Researcher: What is the starting design, and how does it sit on its target?

The target, a universal stress protein from the Bacteroidota/Chlorobiota group: MKAPKTILVPIDMSAYSLVGIQYAQEIAELFDAGIIVLHVDDHHLKSTVPPDPRGRRETITKMVQHLLIDHDLVSHSVQIEVREGSPGVEIVRAAMALGADLIVMSSHGRSGLRHILMGSVAEKVVRLSKVPVLTIKPDEVRELIDITEEDIAHDLHAPI

The starting design, a 64-residue minibinder: MKEKEARFYFPVGRFEIHFFARNAKEALERFEMFEEILKRDLNEEELKKLEENREEIKKEYGIN

A model of the two together, with the target as the first chain:
Amino acid sequence: MKAPKTILVPIDMSAYSLVGIQYAQEIAELFDAGIIVLHVDDHHLKSTVPPDPRGRRETITKMVQHLLIDHDLVSHSVQIEVREGSPGVEIVRAAMALGADLIVMSSHGRSGLRHILMGSVAEKVVRLSKVPVLTIKPDEVRELIDITEEDIAHDLHAPI
Amino acid sequence: MKEKEARFYFPVGRFEIHFFARNAKEALERFEMFEEILKRDLNEEELKKLEENREEIKKEYGIN
């Protein structure tokens, strides 16, 4: 088995989901790999994405960029992808389409009835993925990415 | 699809690594690559559990 060269990191905009990027950066540095940060826009949820006359995809991409910058998670090897659909399926499809060798993600995401639960998404990804999947329990997430909870909750209107 | 692989997973403290491999030896070799990185974040009790799990895997699959 060869070291990964392309790491896919799905996120749902929650603080819990960002932990995957931090660990993916450690792995990428060791193996000289690239990172693709992926967000799947699930239209089933009531959206609080700010209006942007240029389109929803561009709005979401800018939100991801903002989150990465605010948490010092931006590097030369990070690419951002935004897709639409059911998160579990689209993550697996993206891994195949983008040639990812490893998926790194939080085992849990947002809590509450109005947000995507990364836990159920992670379970589906693990079940369906043909590439290795590394999951990370979020109970220690905030101690590793201790920047600001208000940054994450502020513009995404997500409860923590 | 064409390859007859089985799913393996290895818990390491707060992490779980999941992948397909053709056999337990291949699975353990893939796991050992990630294990060294993941160990850096483990406390003393988690490291002890990791060593116990490694020995159980080796015994279960007949690996030295």

Modeller: The binder has two strands followed by two helices, and it has no reliable placement on the target. All structures and outcomes here are computed predictions, and none comes from an assay. This design is the initial baseline, the best so far, which each trial edits and is compared against.

Researcher: The first trial is F15I, in the binder's second strand. What does it do?

Modeller: With the placement uncertain, Phe15 has no contacts to name. The variant is predicted to bind about as well, so the baseline stays. Ile15 lies against the target's Tyr23, Leu134 and Ile136, a hydrophobic patch that suits it without offering an advantage.

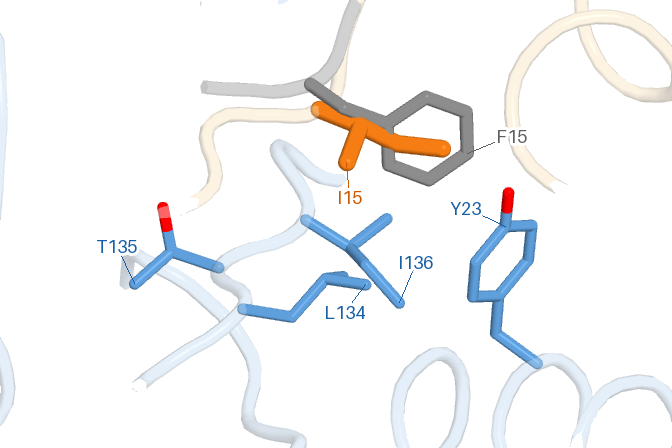
F15I near the target's Tyr23, Leu134 and Ile136, with the old binder overlaid on the new pose, the old side chain gray, the new one orange and target residues blue. Only one of the repeated predictions is pictured each time, with dashes for its possible hydrogen bonds; only those that persist from model to model count as bonds in the text.

Researcher: What about E16M in that strand, with M33Y and I37A in the first helix?

Modeller: None of the original residues has a known partner. This combination is predicted to bind worse and is dropped. Its placement is also uncertain, so contacts cannot explain the loss.

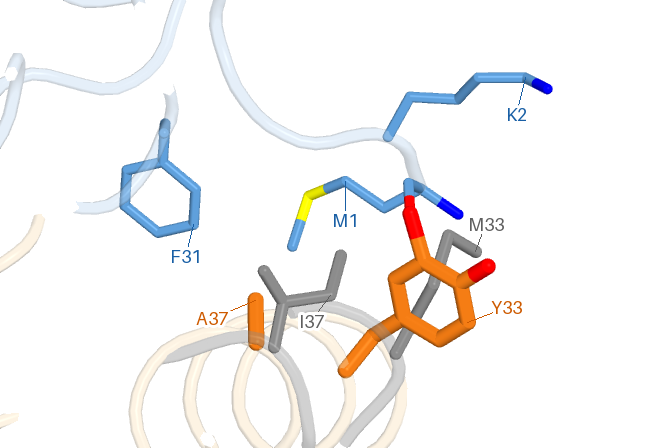
M33Y and I37A near the target's Met1, Lys2 and Phe31, with the old binder overlaid.

Researcher: And E16T alone?

Modeller: Glu16 has no defined contacts. With threonine the design is predicted to bind better, and it becomes the baseline. Thr16 forms a backbone-to-backbone hydrogen bond with the target's Thr135, as paired strands do. Beta-branched residues favor strands, so threonine probably helps hold the shape needed for pairing.

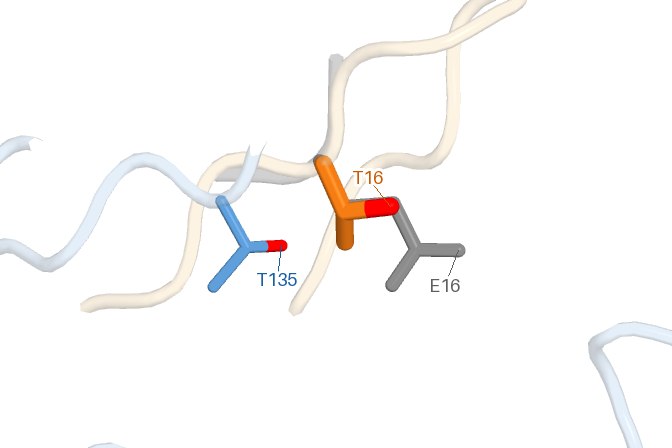
E16T beside the target's Thr135, with the old binder overlaid.

Researcher: What happens with E46Y, in the second helix?

Modeller: Glu46 only grazes the target's Arg142. The variant is predicted to bind far worse and is discarded. It no longer has a dependable placement. Losing a negative charge near arginine may matter, but so light a contact hardly explains so large a drop.

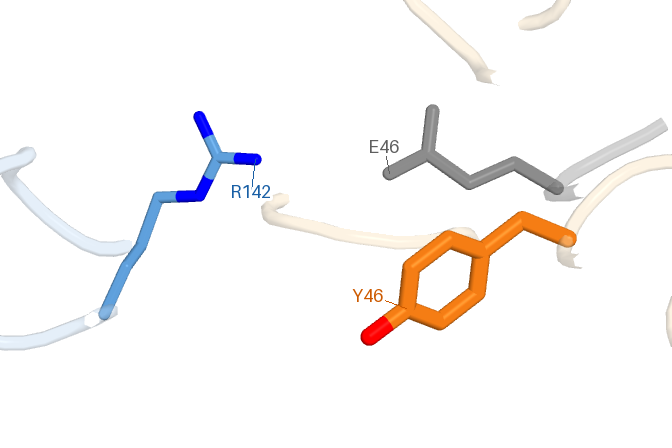
E46Y with the target's Arg142.

Researcher: How do P11H, I17Y and Y61L fare together?

Modeller: Pro11, in the first strand, makes no lasting contact. Ile17, in the second, rests on the target's Leu134, and Tyr61, in the second helix, lies against and hydrogen-bonds to the target's His157. The trio is predicted to bind worse and is not kept. The placement becomes uncertain. Two contacting residues change at once, so neither can be singled out.

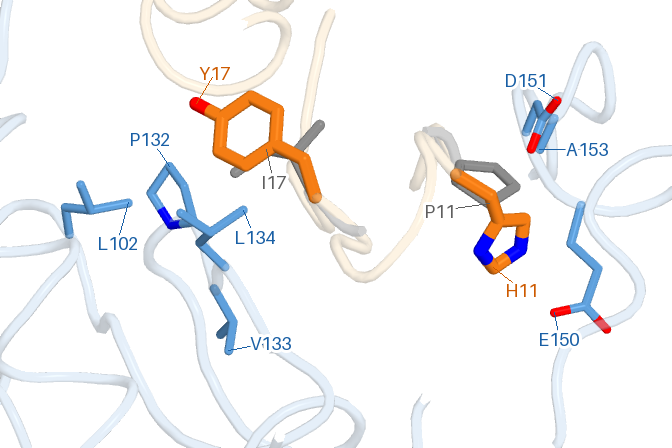
I17Y and P11H with target residues including Pro132, Leu134 and Asp151.

Researcher: What does M33H do?

Modeller: Met33 lies along the target's Met1, Lys2 and Ala3. Histidine there is predicted to bind worse, leaving the baseline unchanged. His33 just brushes the target's Met1. A short, polar ring probably covers this end of the target chain less well than methionine.

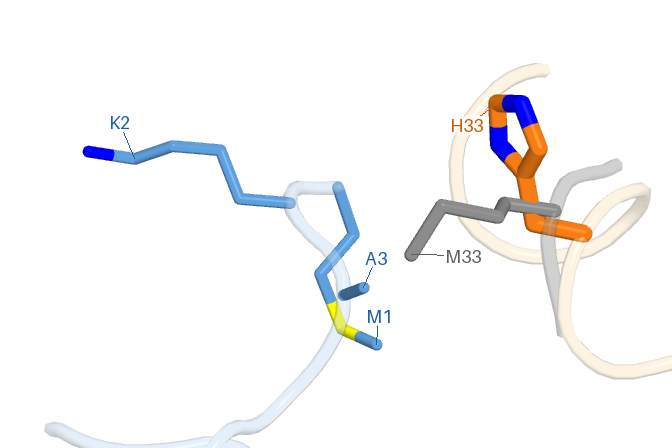
M33H by the target's Met1, Lys2 and Ala3.

Researcher: Next is H18A in the second strand, with E29D and R30H in the first helix.

Modeller: His18 touches the target's Val126 and Val133, pairs with the Val133 backbone and hydrogen-bonds to Thr135. Glu29 has no regular partner, and Arg30 skims the target's Met1 and Pro132. Together the edits are predicted to bind better, and all three are carried forward.

Ala18 keeps only the backbone bond, and Asp29 has no regular partner either. His30 rests on the target's Met1 and hydrogen-bonds to its backbone. The binder's Tyr9, Phe19 and Phe34 gain the target's Val126, Met1 and Pro4 respectively, while its Ile37 leaves the target's Phe31. A smaller residue 18 may let the strands settle together, but no edit is isolated.

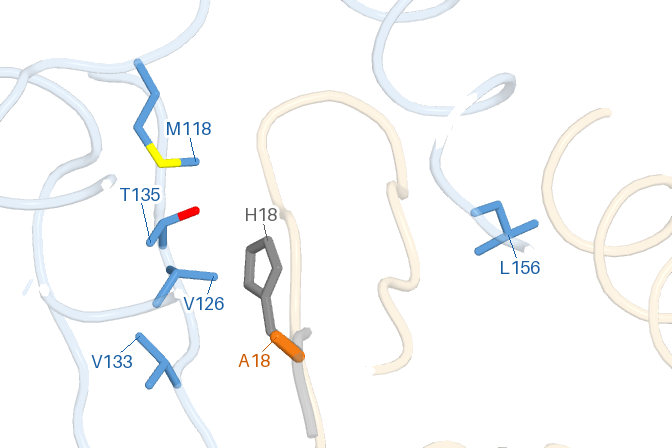
H18A among target residues including Val126, Val133 and Thr135.

Researcher: And I57L, in the second helix?

Modeller: Ile57 sits against the target's Leu156 and His157. Predicted binding is essentially unchanged, and the edit is not adopted. Leu57 holds neither contact, which suggests that this touch on the target's tail contributes little.

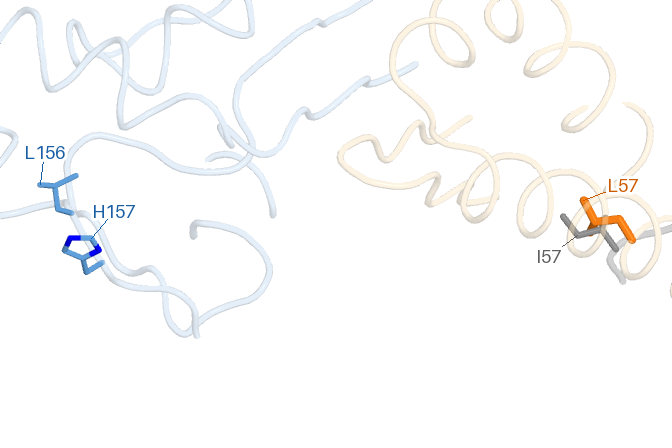
I57L near the target's Leu156 and His157.

Researcher: What comes of F20I, F34I and L38F?

Modeller: Phe20, in the second strand, leans on the target's Lys130. In the first helix, Phe34 reaches the target's Met1, Pro4, Phe31 and Leu102, and Leu38 meets its Leu134. This set is predicted to bind worse and is set aside. Ile20 and Phe38 keep those partners, but Ile34 retains only the target's Phe31. Poorer filling of that hydrophobic surface is a plausible cause, though the other edits may contribute.

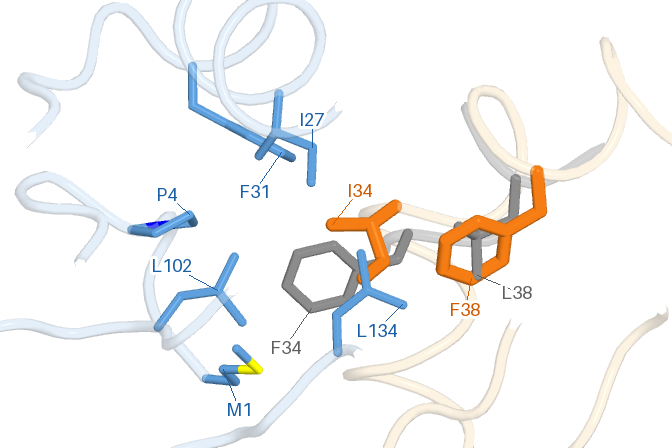
F34I and L38F with target residues including Pro4, Phe31, Leu102 and Leu134.

Researcher: Now F10V, F15N and M33Y together?

Modeller: Phe10, in the first strand, has no consistent contact. Phe15 covers the target's Tyr23, Leu134 and Ile136, and Met33 its first three residues and Phe31. The variant is predicted to bind much like the baseline, which stands.

Val10 stays out of contact, Asn15 keeps only the target's Leu134, and Tyr33 adds its Pro4. The binder shifts, gaining contacts with the target's Met118, Val126 and Pro132 but losing others, including a hydrogen bond from the binder's Arg14 to the target's Lys137. Gains and losses may cancel.

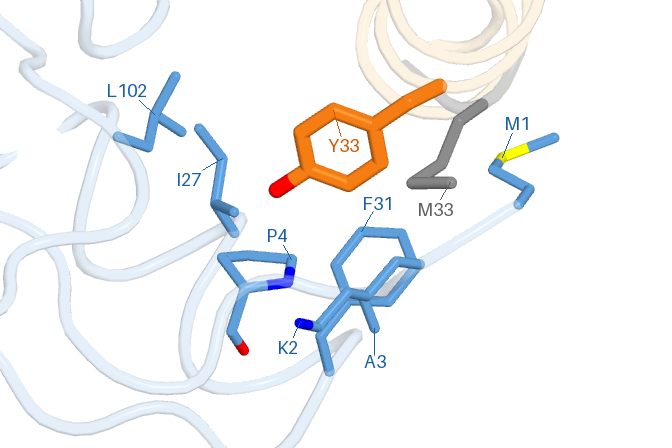
M33Y with target residues including Met1, Pro4 and Phe31.

Researcher: What about H30K?

Modeller: His30 touches the target's Met1 and hydrogen-bonds to its backbone. Lysine is predicted to bind no better or worse, so histidine remains. Lys30 keeps the touch without the hydrogen bond, which therefore seems dispensable.

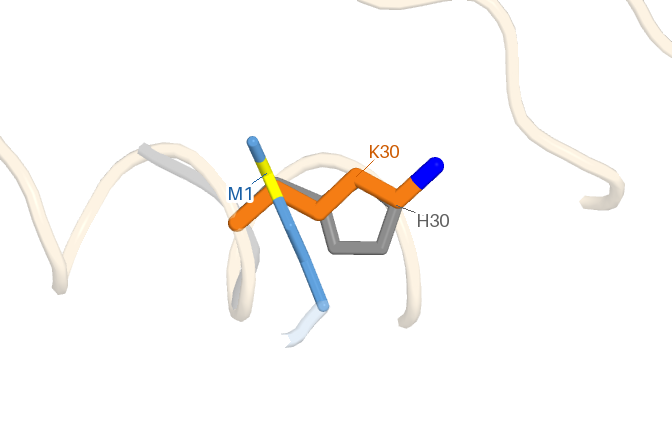
H30K beside the target's Met1.

Researcher: What does R40P do, late in the first helix?

Modeller: Arg40 forms a salt bridge with the target's Glu26. The proline design is predicted to bind far better and takes over as the baseline.

Pro40 itself makes no persistent contact, but the binder shifts. Its Thr16, Ala18 and His30 now meet the target's Met118, Val126 and Pro132 respectively. Its Arg7 loses contacts with the target's Val126 and Arg127, and its Arg14 moves away from the like-charged Arg142 of the target. Proline disrupts helices, so it may reshape this helix's end and allow a closer fit. The benefit appears indirect.

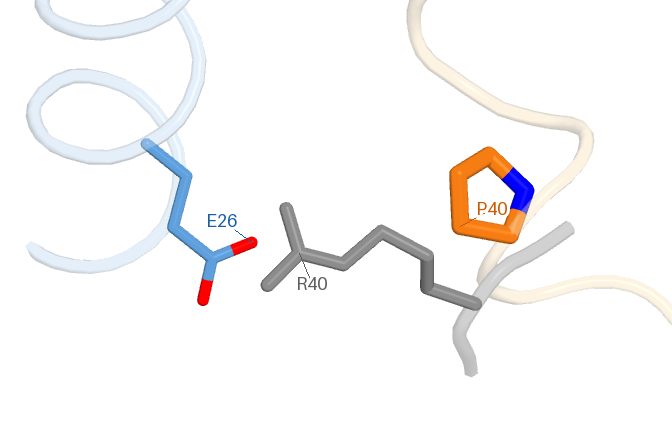
R40P near the target's Glu26.

Researcher: How does D29S compare?

Modeller: Asp29 now touches the target's Met1 and hydrogen-bonds to its backbone. The prediction for binding stays level, and aspartate is retained. Ser29 bonds to the backbone of the target's Lys2 instead, so a small polar group seems sufficient, even uncharged.

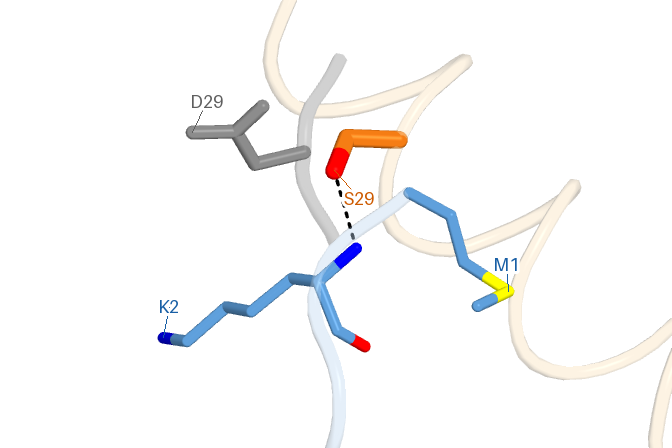
D29S by the target's Met1 and Lys2.

Researcher: And F15Y?

Modeller: Phe15 still lies on the target's Tyr23, Leu134 and Ile136. With tyrosine, the design is predicted to bind far worse, and the edit is rejected. Tyr15 keeps all three partners and adds a hydrogen bond to the target's Tyr23, while the binder's Glu32 loses its hold on the target's Met1. Isoleucine and, alongside other edits, asparagine were tolerated on earlier baselines, so extra length may matter more than polarity. The contacts do not fully explain the drop.

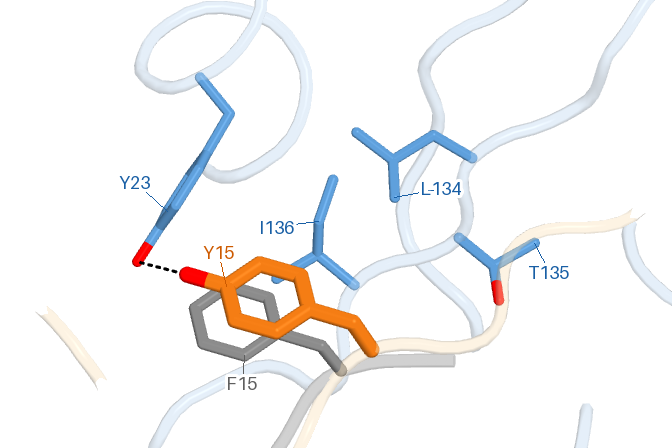
F15Y near the target's Tyr23, Leu134 and Ile136, with the old binder overlaid.

Researcher: What happens with I17L?

Modeller: Ile17 now makes only glancing contact with the target's Val133. Leucine is predicted to bind comparably and is not taken up. Its contact is just as light, although the binder's Tyr9 gains the target's Met118. Either aliphatic shape appears to fit.

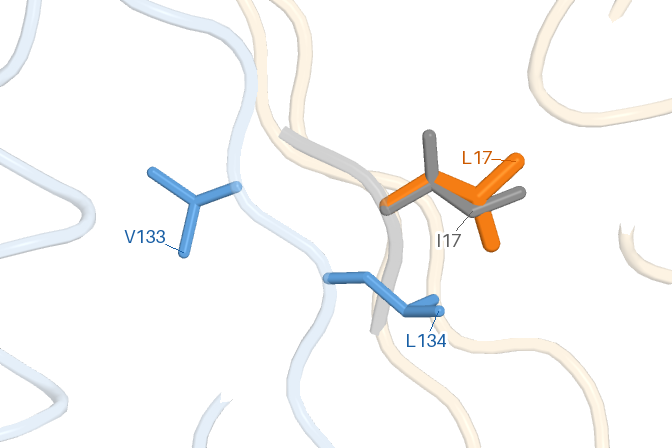
I17L near the target's Val133 and Leu134.

Researcher: What of F20L?

Modeller: Phe20 rests against the target's Lys130. Predicted binding hardly moves, so the baseline holds. Leu20 keeps that contact, suggesting that lysine's carbon chain needs no aromatic partner.

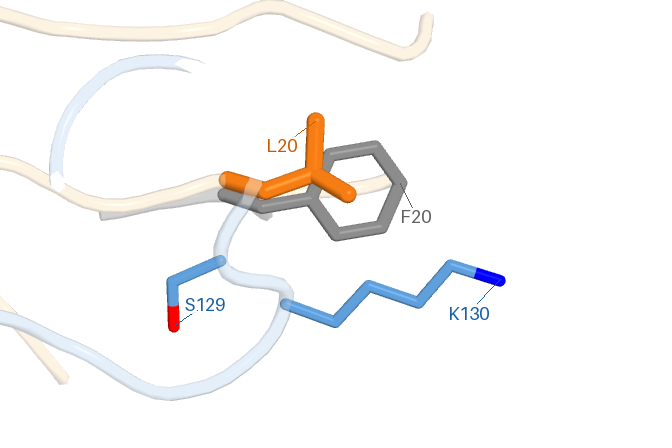
F20L beside the target's Ser129 and Lys130.

Researcher: How about E32A, F34Y and L38M, all in the first helix?

Modeller: Glu32 touches the target's Met1 and hydrogen-bonds to its backbone. Phe34 sits among the target's Leu102, Pro132, Val133 and Leu134, and Leu38 also meets Leu134. This variant is predicted to bind far worse and goes no further.

Ala32 and Met38 lose their partners, and Tyr34 keeps only the target's Leu102. The binder's Arg14 also comes up against the target's Arg142, pairing two positive charges. The helix has probably lost much of its grip, though the blame cannot be divided.

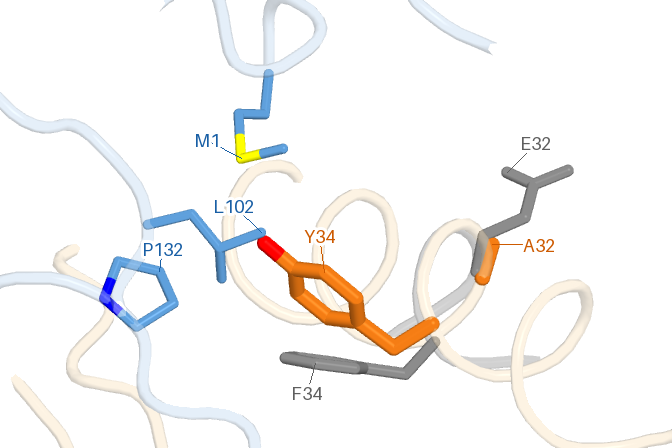
F34Y and E32A near the target's Met1, Leu102 and Pro132, with the old binder overlaid.

Researcher: And R14E with D29N and M33A?

Modeller: Arg14, in the loop between the strands, touches the target's Ile136, hydrogen-bonds to the Lys137 backbone and forms a salt bridge with Asp139. Asp29 bonds to the target's Met1, and Met33 covers its Met1, Pro4 and Pro132. The three edits give a design predicted to bind far worse, and none is kept.

No reliable placement remains. Glutamate could repel the target's Asp139, and alanine offers little hydrophobic surface. Either could contribute, as could the asparagine.

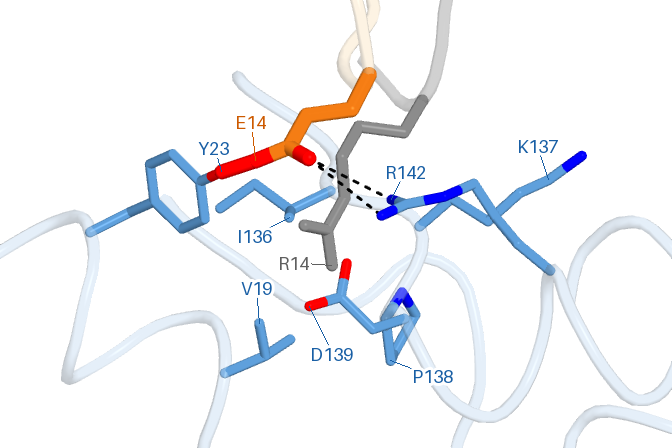
R14E with target residues including Ile136, Lys137, Asp139 and Arg142.

Researcher: What does F19M do, in the second strand?

Modeller: Phe19 lies against the target's Pro132. Methionine is predicted to bind about equally well, and phenylalanine stays. Met19 has no stable contact, so this one appears minor, perhaps because other binder residues also cover that proline.

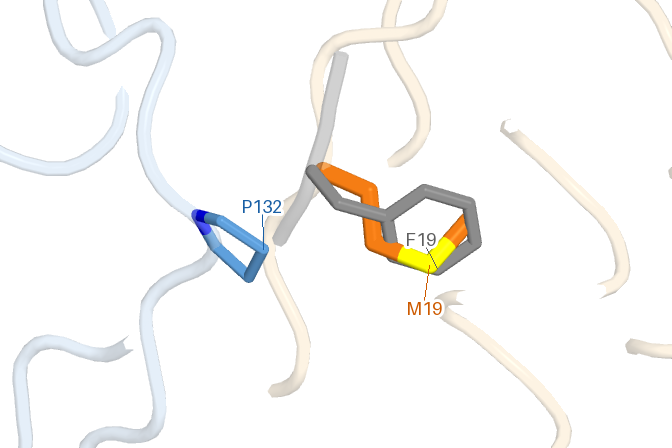
F19M near the target's Pro132.

Researcher: Which design is best overall?

Modeller: The one carrying E16T, H18A, E29D, R30H and R40P. It is predicted to bind far better than the start, with a confidently modelled interface.

Its sequence: MKEKEARFYFPVGRFTIAFFARNAKEALDHFEMFEEILKPDLNEEELKKLEENREEIKKEYGIN

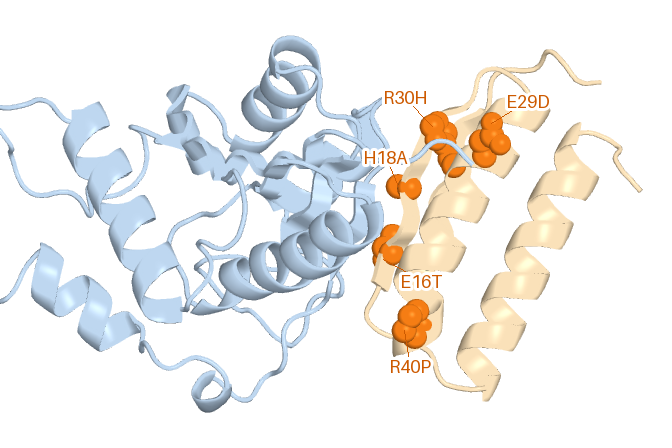
The whole final complex, with the target pale blue, the binder pale orange and side chains that differ from the start as orange spheres.

Researcher: What does this target want from a binder?

Modeller: The predictions favor a strand paired with the target's Val133 to Lys137, through the backbones of binder residues 14, 16 and 18. They favor threonine at 16, alanine at 18 as part of a combined edit, and arginine at 14, facing the target's Asp139. The binder's Phe15 suits the target's Tyr23, Leu134 and Ile136, and its Arg7 and Tyr9 reach the target's Val126 to Ser129.

In the binder's first helix, they favor sizeable hydrophobic side chains at 33, 34, 37 and 38, covering the target's Pro4, Ile27, Phe31, Leu102, Pro132 and Leu134. Polar residues at 29 and 32 hold the target's Met1, and proline is preferred to arginine at 40 despite the lost salt bridge. Binder positions 17, 19, 20 and 30 accept modest changes.

The predictions argue against tyrosine at binder positions 15 and 46 and histidine at 33. Less certainly, since these edits came in groups, they disfavor reversing the charge at 14, shrinking Met33 to alanine and replacing Phe34.